Client: The target is an ATP-binding cassette domain-containing protein from Corynebacterium.

Target sequence: MLVVDCEFGFDHSIGTMSSAFEPGKIYGLCGPNGSGKTTLARTVAGEIHPYSGSVTLDGQPTSDGNMVGRLAYISRPEFYPDLSVGEHIKLLEKYSKQDFSAAIEQWALAELLDSPPSRLSSGQQQRVYLGTQLLMHRDVTIVDEPERHLDQDWVEVCCAQLRDIADQGSVVLVATHSPVVRNSCDDILSIGA

Starting minibinder: DEDEMDRLVERFIRLFKRGPPTFSDGTDPEYRRLMRRLMVALDNDDPEEFKRVLNELAEYRRR

Predicted complex (target, then binder):
Amino acid sequence: MLVVDCEFGFDHSIGTMSSAFEPGKIYGLCGPNGSGKTTLARTVAGEIHPYSGSVTLDGQPTSDGNMVGRLAYISRPEFYPDLSVGEHIKLLEKYSKQDFSAAIEQWALAELLDSPPSRLSSGQQQRVYLGTQLLMHRDVTIVDEPERHLDQDWVEVCCAQLRDIADQGSVVLVATHSPVVRNSCDDILSIGA
Amino acid sequence: DEDEMDRLVERFIRLFKRGPPTFSDGTDPEYRRLMRRLMVALDNDDPEEFKRVLNELAEYRRR
Repeated sequence: MLVVDCEFGFDHSIGTMSSAFEPGKIYGLCGPNGSGKTTLARTVAGEIHPYSGSVTLDGQPTSDGNMVGRLAYISRPEFYPDLSVGEHIKLLEKYSKQDFSAAIEQWALAELLDSPPSRLSSGQQQRVYLGTQLLMHRDVTIVDEPERHLDQDWVEVCCAQLRDIADQGSVVLVATHSPVVRNSCDDILSIGA
Repeated sequence: DEDEMDRLVERFIRLFKRGPPTFSDGTDPEYRRLMRRLMVALDNDDPEEFKRVLNELAEYRRR
């Protein structure tokens, strides 16, 4: 059970959230640009400290060091420099003990495998990052603007994969501006109303 | 040892907890050589070499 009961912000509170999030569901964090969706998402992920209150998974703070491997925060693509896409996948397959063949097919990654990420367009980087990061099972998956740099067909692939990981028992939070992504969520939480 | 390589890969991922090193590390010849050795050790299923490189990467990160 992920429980968020906090104010979020850096120098001052820019918003509050008081909710419990169930396994197996997708929750949309929606609001205008500058509403604090990213700040909230990073706070829930334990990357930054809440301004006040707490964020816990099964009673433990999400900032706790033993949360490694239990939470994923997926935002802007991050890659090991100088490794090809295929080499990233090889490391992640070993780490996760997951077979990435289906993700390679679903995200059309085969033609990208030999390229280092620096040779990819922003959209290609986004596809590689989502296709590899979403496959790795977590108790909580937090995705910040997955639609970034993607056309609608790829957004729909993303939504299908978010549904799959929720159906496997994950809590999914997605910060989004996309009506397609929003419409795929089980519940919507408005930020900055 | 399959279990040993699995544990070493997990240790590597934890060393770079929030992802890969900075852009400046990507242009550093020492970092690039270590990562090439790491990937060769992984391809060869060589946990002793993988562990050696991982220890050297840990020292590199502390600098």

Consultant: None of these binders has been made or assayed; their structures and binding effects are all predictions.

Client: The first mutant is F12Y/Y31S. The binder's F12, in helix 1, rests against target Y80 and L91, and its Y31, in helix 2, against target P81. What happens?

Consultant: Predicted binding is far weaker, with no reliable placement on the target. The added hydroxyl at position 12 may suit a greasy site poorly, while serine removes the ring that met the proline. Either could be responsible. The starting design remains the parent sequence.

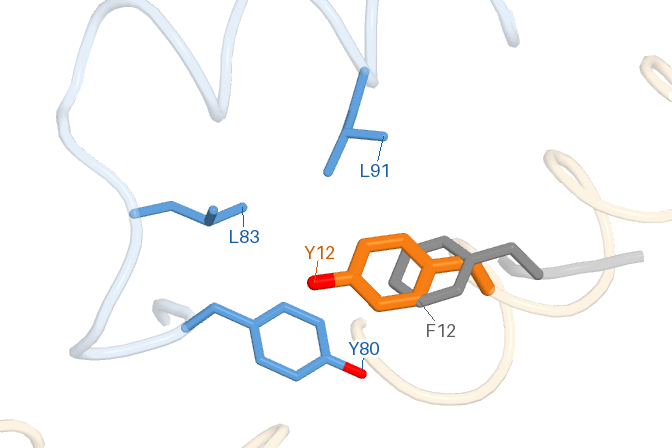
F12Y beside target Y80, L83 and L91, with the old side chain gray, the new one orange and target residues blue. Here and below, any dashes link polar atoms that lie close in one sampled model; the text goes by what most predictions agree on, which may be fewer bonds.

Client: What about M39N/L42E in helix 2? M39 touches target L83, E87 and L91, and L42 touches target K90 and L91.

Consultant: This mutant ranks far lower, and its bound position is uncertain. Both substitutions put polar groups where hydrophobic side chains covered target leucines, which probably costs more than glutamate could gain from a nearby lysine.

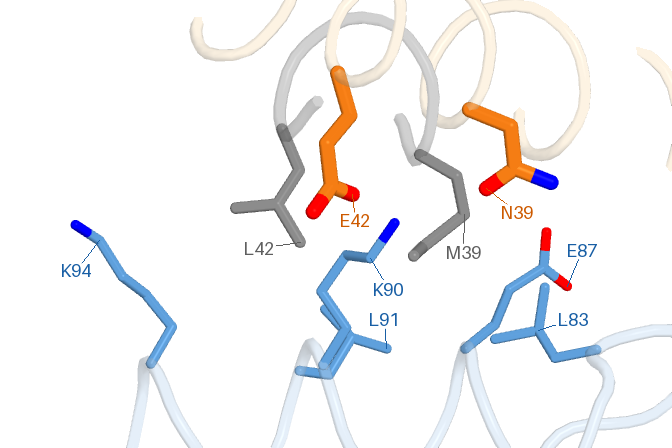
M39N/L42E laid onto the parent's pose, with target L83, E87, K90, L91 and K94.

Client: And F12Y/D43Q? F12 meets target Y80 and L91, while D43, in helix 2, forms a salt bridge with target K90.

Consultant: Computed binding goes down sharply, and no convincing complex emerges. Suspicion falls on F12Y, shared with the first mutant, but neutral glutamine also gives up a charge pair, so the effects cannot be separated.

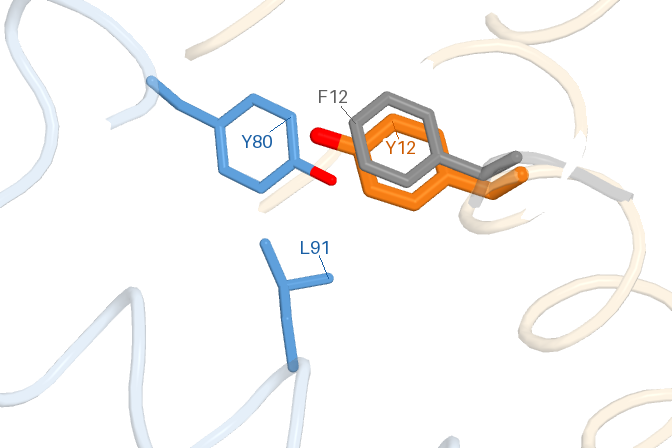
F12Y laid onto the parent's pose, with target Y80 and L91.

Client: How does L42I/D43N fare? In the parent sequence, L42 lies against target K90 and L91, and D43 pairs with that same lysine.

Consultant: It comes out far behind in the prediction, without a dependable binding position. Both substitutions preserve size, but isoleucine branches closer to the backbone and asparagine has no charge. This patch may be sensitive to shape, charge or both.

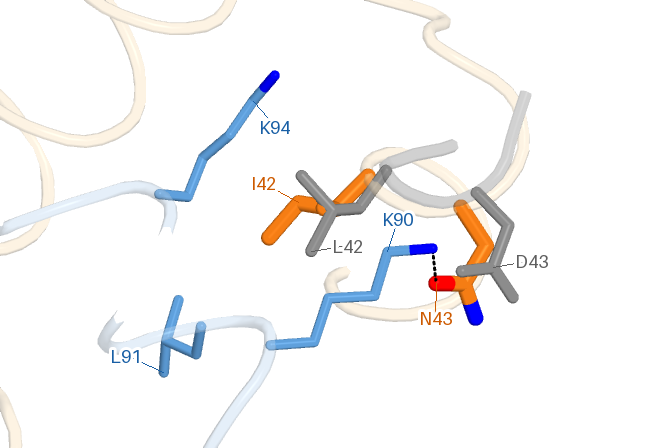
L42I/D43N with target K90, L91 and K94.

Client: Take I13F, in helix 1, where the isoleucine contacts target Y95.

Consultant: Predicted binding is stronger, and this becomes the parent sequence. F13 keeps target Y95 and also reaches L91 and L92, although binder R14 loses its contact with target V68. The larger ring seems to fill a hydrophobic space that isoleucine only partly occupies.

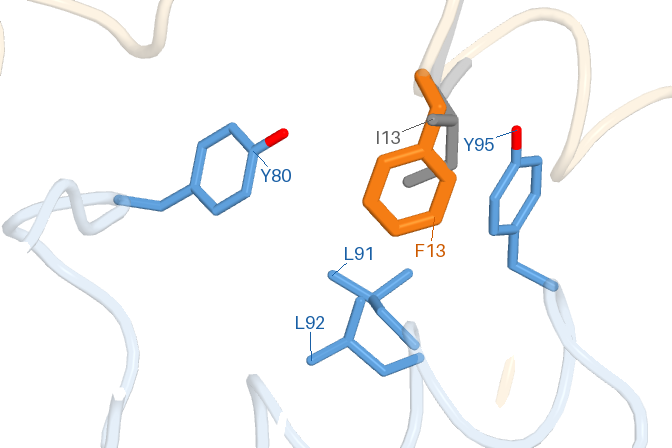
I13F with target Y80, L91, L92 and Y95.

Client: What does E10A/L42F do? E10, in helix 1, leans on target Y95, and L42 on target K90 and L91.

Consultant: The mutant ranks higher, so both substitutions join the parent sequence. A10 still meets target Y95, while F42 keeps the leucine's partners and adds target K94. Elsewhere, binder D3 gains a salt bridge to K94 and binder T27 settles against target D82 with a hydrogen bond, while binder P21 leaves target Y80. Lysines have long hydrocarbon stems that could suit the ring, and alanine favors helices, so either substitution may contribute.

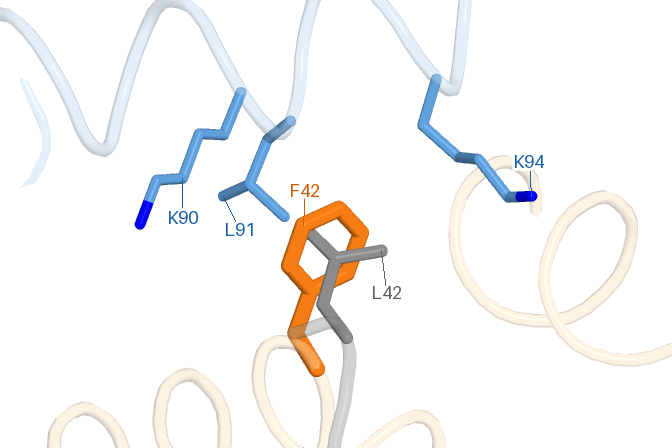
L42F with target K90, L91 and K94.

Client: Next is S24F, in the binder's loop. The serine has no consistent contact with the target.

Consultant: Computed binding goes down. Phenylalanine finds no lasting partner either, and binder T27 loses its hold on target D82. A small polar residue may suit the loop's shape better than a bulky ring does.

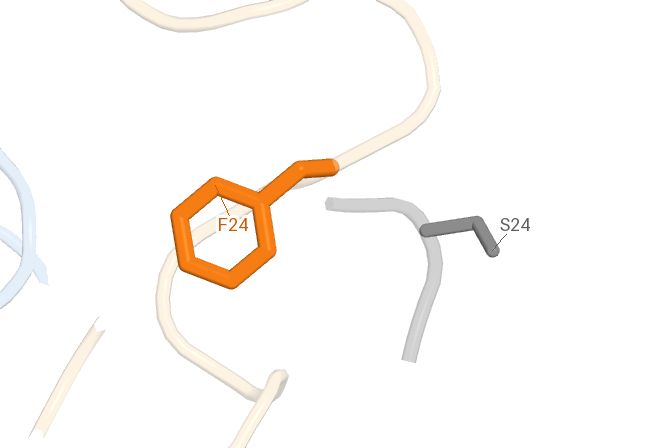
S24F, with the old binder laid onto the new pose and no target residue near enough to draw.

Client: What about P20K/T27I, both in the loop? P20 lies along target E78, F79 and Y80. T27 touches target P81 and D82, hydrogen-bonding to the latter.

Consultant: Predicted binding is essentially unchanged, and the parent sequence stays. K20 keeps the proline's partners and forms a salt bridge with target E78, and binder P21 regains target Y80, but I27 has no stable contact. Gains and losses may cancel.

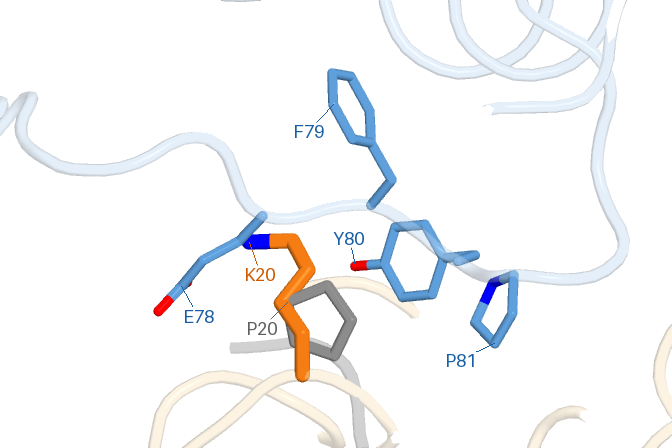
P20K with target E78, F79, Y80 and P81.

Client: And P20K alone, replacing the proline that meets target E78, F79 and Y80?

Consultant: It ranks about level and is not kept. Here K20 makes no lasting contact, so its salt bridge in the previous mutant looks unreliable. Target D82 loses binder T27 and trades a salt bridge with binder R32 for one with R36. The proline's contacts appear dispensable.

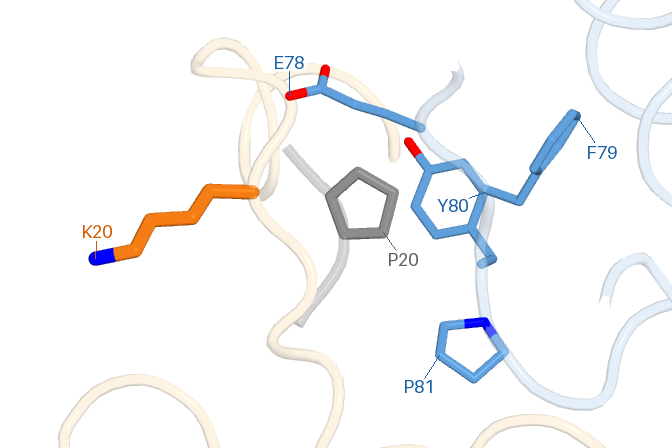
P20K beside target E78, F79, Y80 and P81.

Client: How about F42W in helix 2? The phenylalanine sits against target K90, L91 and K94.

Consultant: Predicted binding is greatly reduced. Tryptophan touches the same residues, so the contacts do not explain the drop. Its larger ring system may simply fit less comfortably.

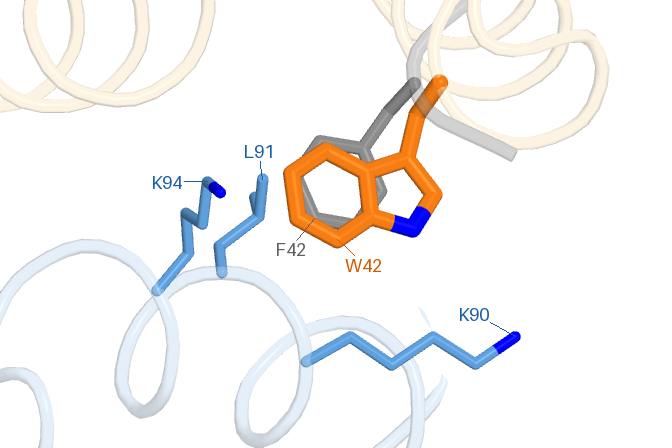
F42W with target K90, L91 and K94.

Client: F23M changes a loop residue that rests on target P81. Does it matter?

Consultant: Computed binding holds about steady, and the parent sequence keeps F23. Methionine only grazes target P81 and S118. Binder Y31 gains a hydrogen bond to the P81 backbone and binder P21 reaches target Y80, while binder T27 lets go of target D82. Small rearrangements may compensate for the missing ring.

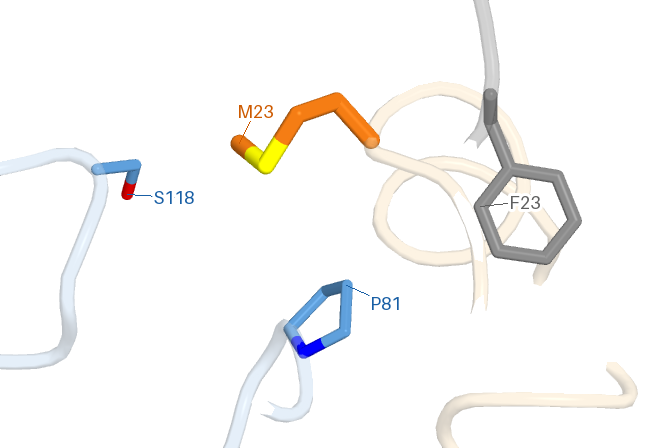
F23M with target P81 and S118.

Client: Consider Y31L/R36V in helix 2. Y31 touches target P81, while R36 hydrogen-bonds to the backbone of target D82 and forms a salt bridge with target E87.

Consultant: That pair ranks far lower. L31 still meets the proline, but V36 has no persistent partner, and binder T27 loses target D82. Valine lacks arginine's reach and positive charge, a plausible cost beside acidic residues, though Y31L may share the blame.

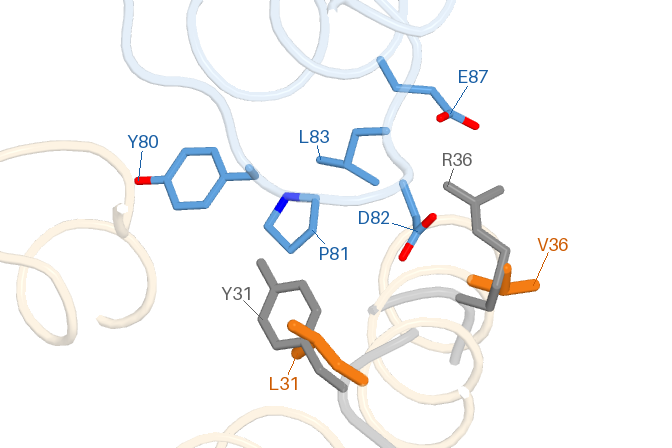
Y31L/R36V with target Y80, P81, D82, L83 and E87.

Client: What happens with K17E/T27I in the loop? K17 has no regular target contact, and T27 touches target P81 and D82, with a hydrogen bond to D82.

Consultant: This mutant comes out ahead in the prediction and becomes the parent sequence. I27 lies against both residues without the hydrogen bond, E17 has no steady partner, and binder R36 adds a salt bridge to target D82. Isoleucine may suit the proline's nonpolar ring, or the charge reversal may act indirectly. T27I brings no gain alongside P20K, so it cannot be given the credit alone.

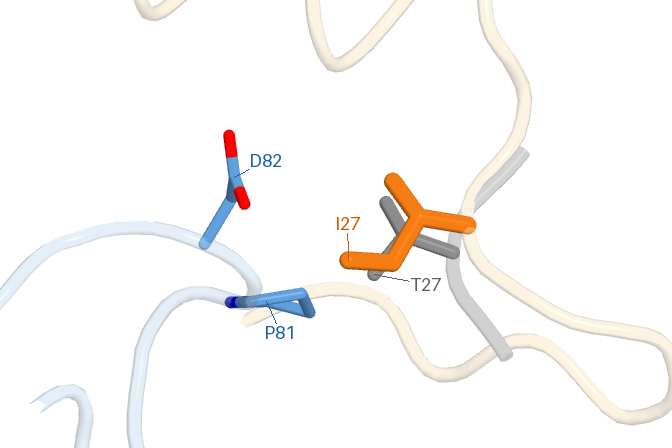
T27I with target P81 and D82.

Client: And M35Y? This helix 2 methionine contacts target L83.

Consultant: Predicted binding is much weaker. Tyrosine meets target Y80 and D82 instead, and binder P21, F23 and Y31 all lose target P81. The rigid ring probably cannot follow methionine's flexible path and disturbs the packing around that proline.

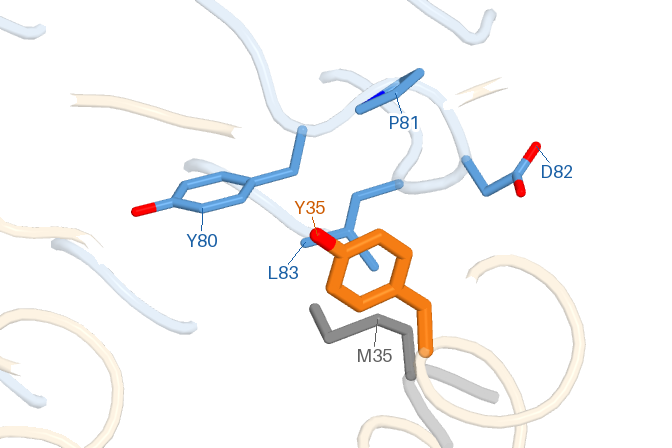
M35Y with target Y80, P81, D82 and L83.

Client: What of M39Y, a helical turn along, where methionine touches target L83, E87 and L91?

Consultant: It ranks lower. Y39 keeps those partners and adds target K90, and binder M35 gains target Y80. However, binder F12, F13 and P21 lose target L91, Y80 and P81, respectively. The extra bulk seems to win local contact at the expense of packing elsewhere.

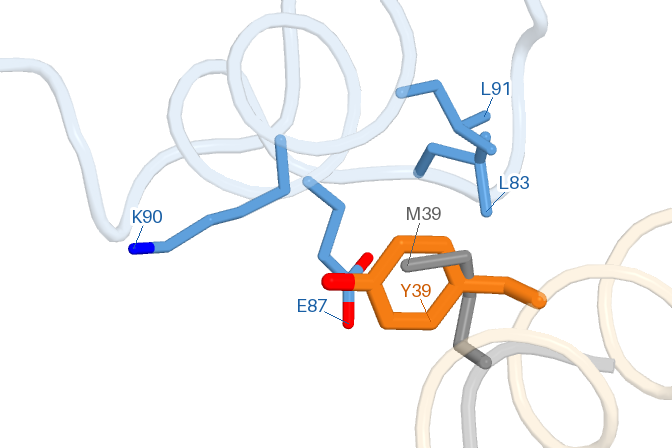
M39Y with target L83, E87, K90 and L91.

Client: How does S24F/Y31T compare? The loop's S24 has no steady partner, and Y31 in helix 2 rests against target P81.

Consultant: Computed binding goes down steeply. F24 stays unengaged and T31 merely brushes the proline. Binder P21 and I27 lose that proline, and I27 also loses target D82. Binder M35 gains target Y80, but binder D43 ends up near the like-charged target E87. Removing the tyrosine ring may loosen this region, although S24F could contribute too.

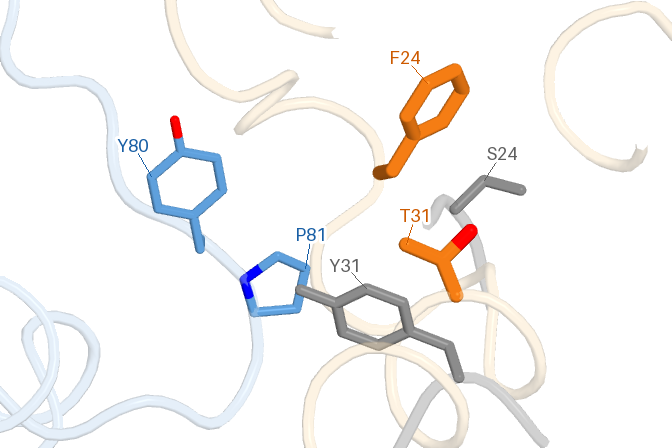
S24F/Y31T with target Y80 and P81.

Client: Then what does S24F do alone in this parent sequence, where the serine still has no regular target contact?

Consultant: Predicted binding is reduced, though less than with Y31T included, suggesting that Y31 matters. F24 again finds no partner. Binder P20 loses target F79 and Y80, and binder F23 loses target P81, while binder P21 picks up Y80. An altered loop shape is again the likely cause.

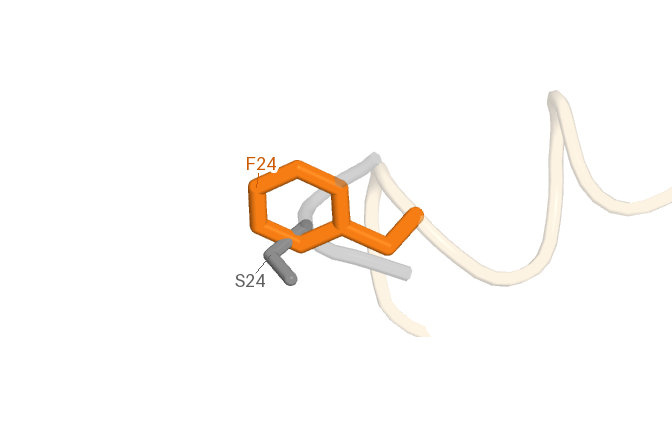
S24F, with no target residue close enough to draw.

Client: And F23M/S24F? In that loop, F23 touches target P81, while S24 has no lasting contact.

Consultant: The mutant comes out behind in the prediction. Neither new side chain holds onto the target. Binder E17 and P21 gain target V68 and Y80, respectively, but binder P20 loses target F79 and Y80, and binder I27 loses target P81. S24F is the likelier cause, since it ranks lower alone, whereas F23M is about neutral in an earlier parent sequence.

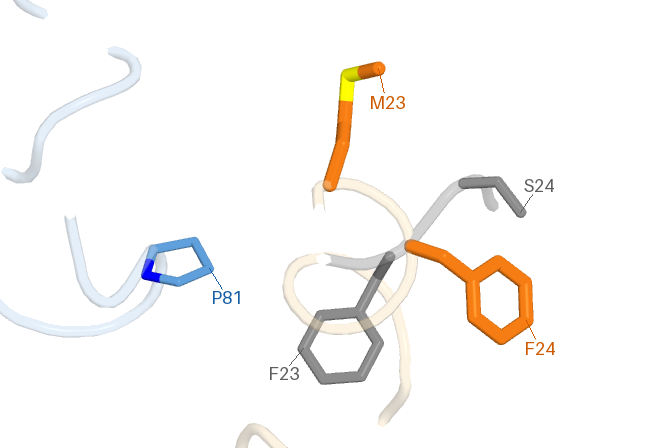
F23M/S24F with target P81.

Client: Which design is best overall?

Consultant: The one carrying E10A/I13F/K17E/T27I/L42F. Its predicted binding is far stronger than the starting design's, and its interface is modelled with confidence.

Final sequence: DEDEMDRLVARFFRLFERGPPTFSDGIDPEYRRLMRRLMVAFDNDDPEEFKRVLNELAEYRRR

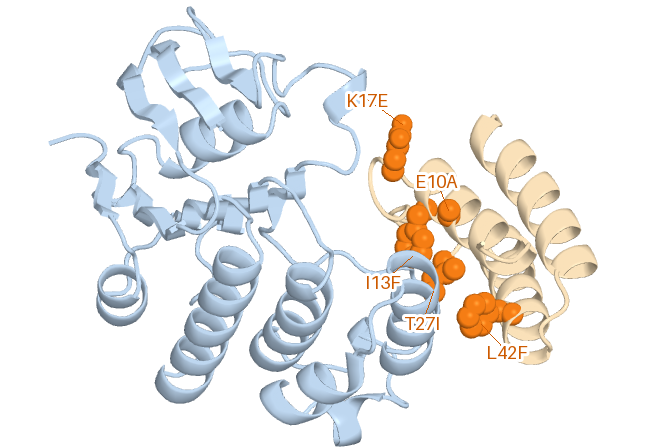
The whole final complex, with the target pale blue, the binder pale orange and side chains that differ from the start as orange spheres.

Client: So what does this target want from a binder?

Consultant: The predictions favor a closely fitted hydrophobic face over target Y80, L83, L91, L92 and Y95. The binder supplies it with phenylalanines at 12, 13, 16 and 42 and flexible methionines at 35 and 39. Of the retained substitutions, only I13F shows its benefit in isolation. Around target P81, the favored design has a tyrosine ring at binder position 31 and isoleucine at 27, while 20 and 23 tolerate the alternatives tried.

Complementary charges border that face: binder R32 and R36 meet the acidic patch of target D82 and E87, and binder D3, D6 and D43 meet the basic patch of target K90, K94 and K97. Mutants that remove the charge at 36 or 43 rank far lower, though each carries another substitution.

The predictions argue against tyrosine at binder position 35 or 39, tryptophan at 42 and phenylalanine at 24. Paired substitutions also caution against a hydroxyl on the ring at 12, small residues at 31 and polar ones at 39 and 42. A larger side chain is favored where it extends hydrophobic contact while leaving the surrounding packing largely intact.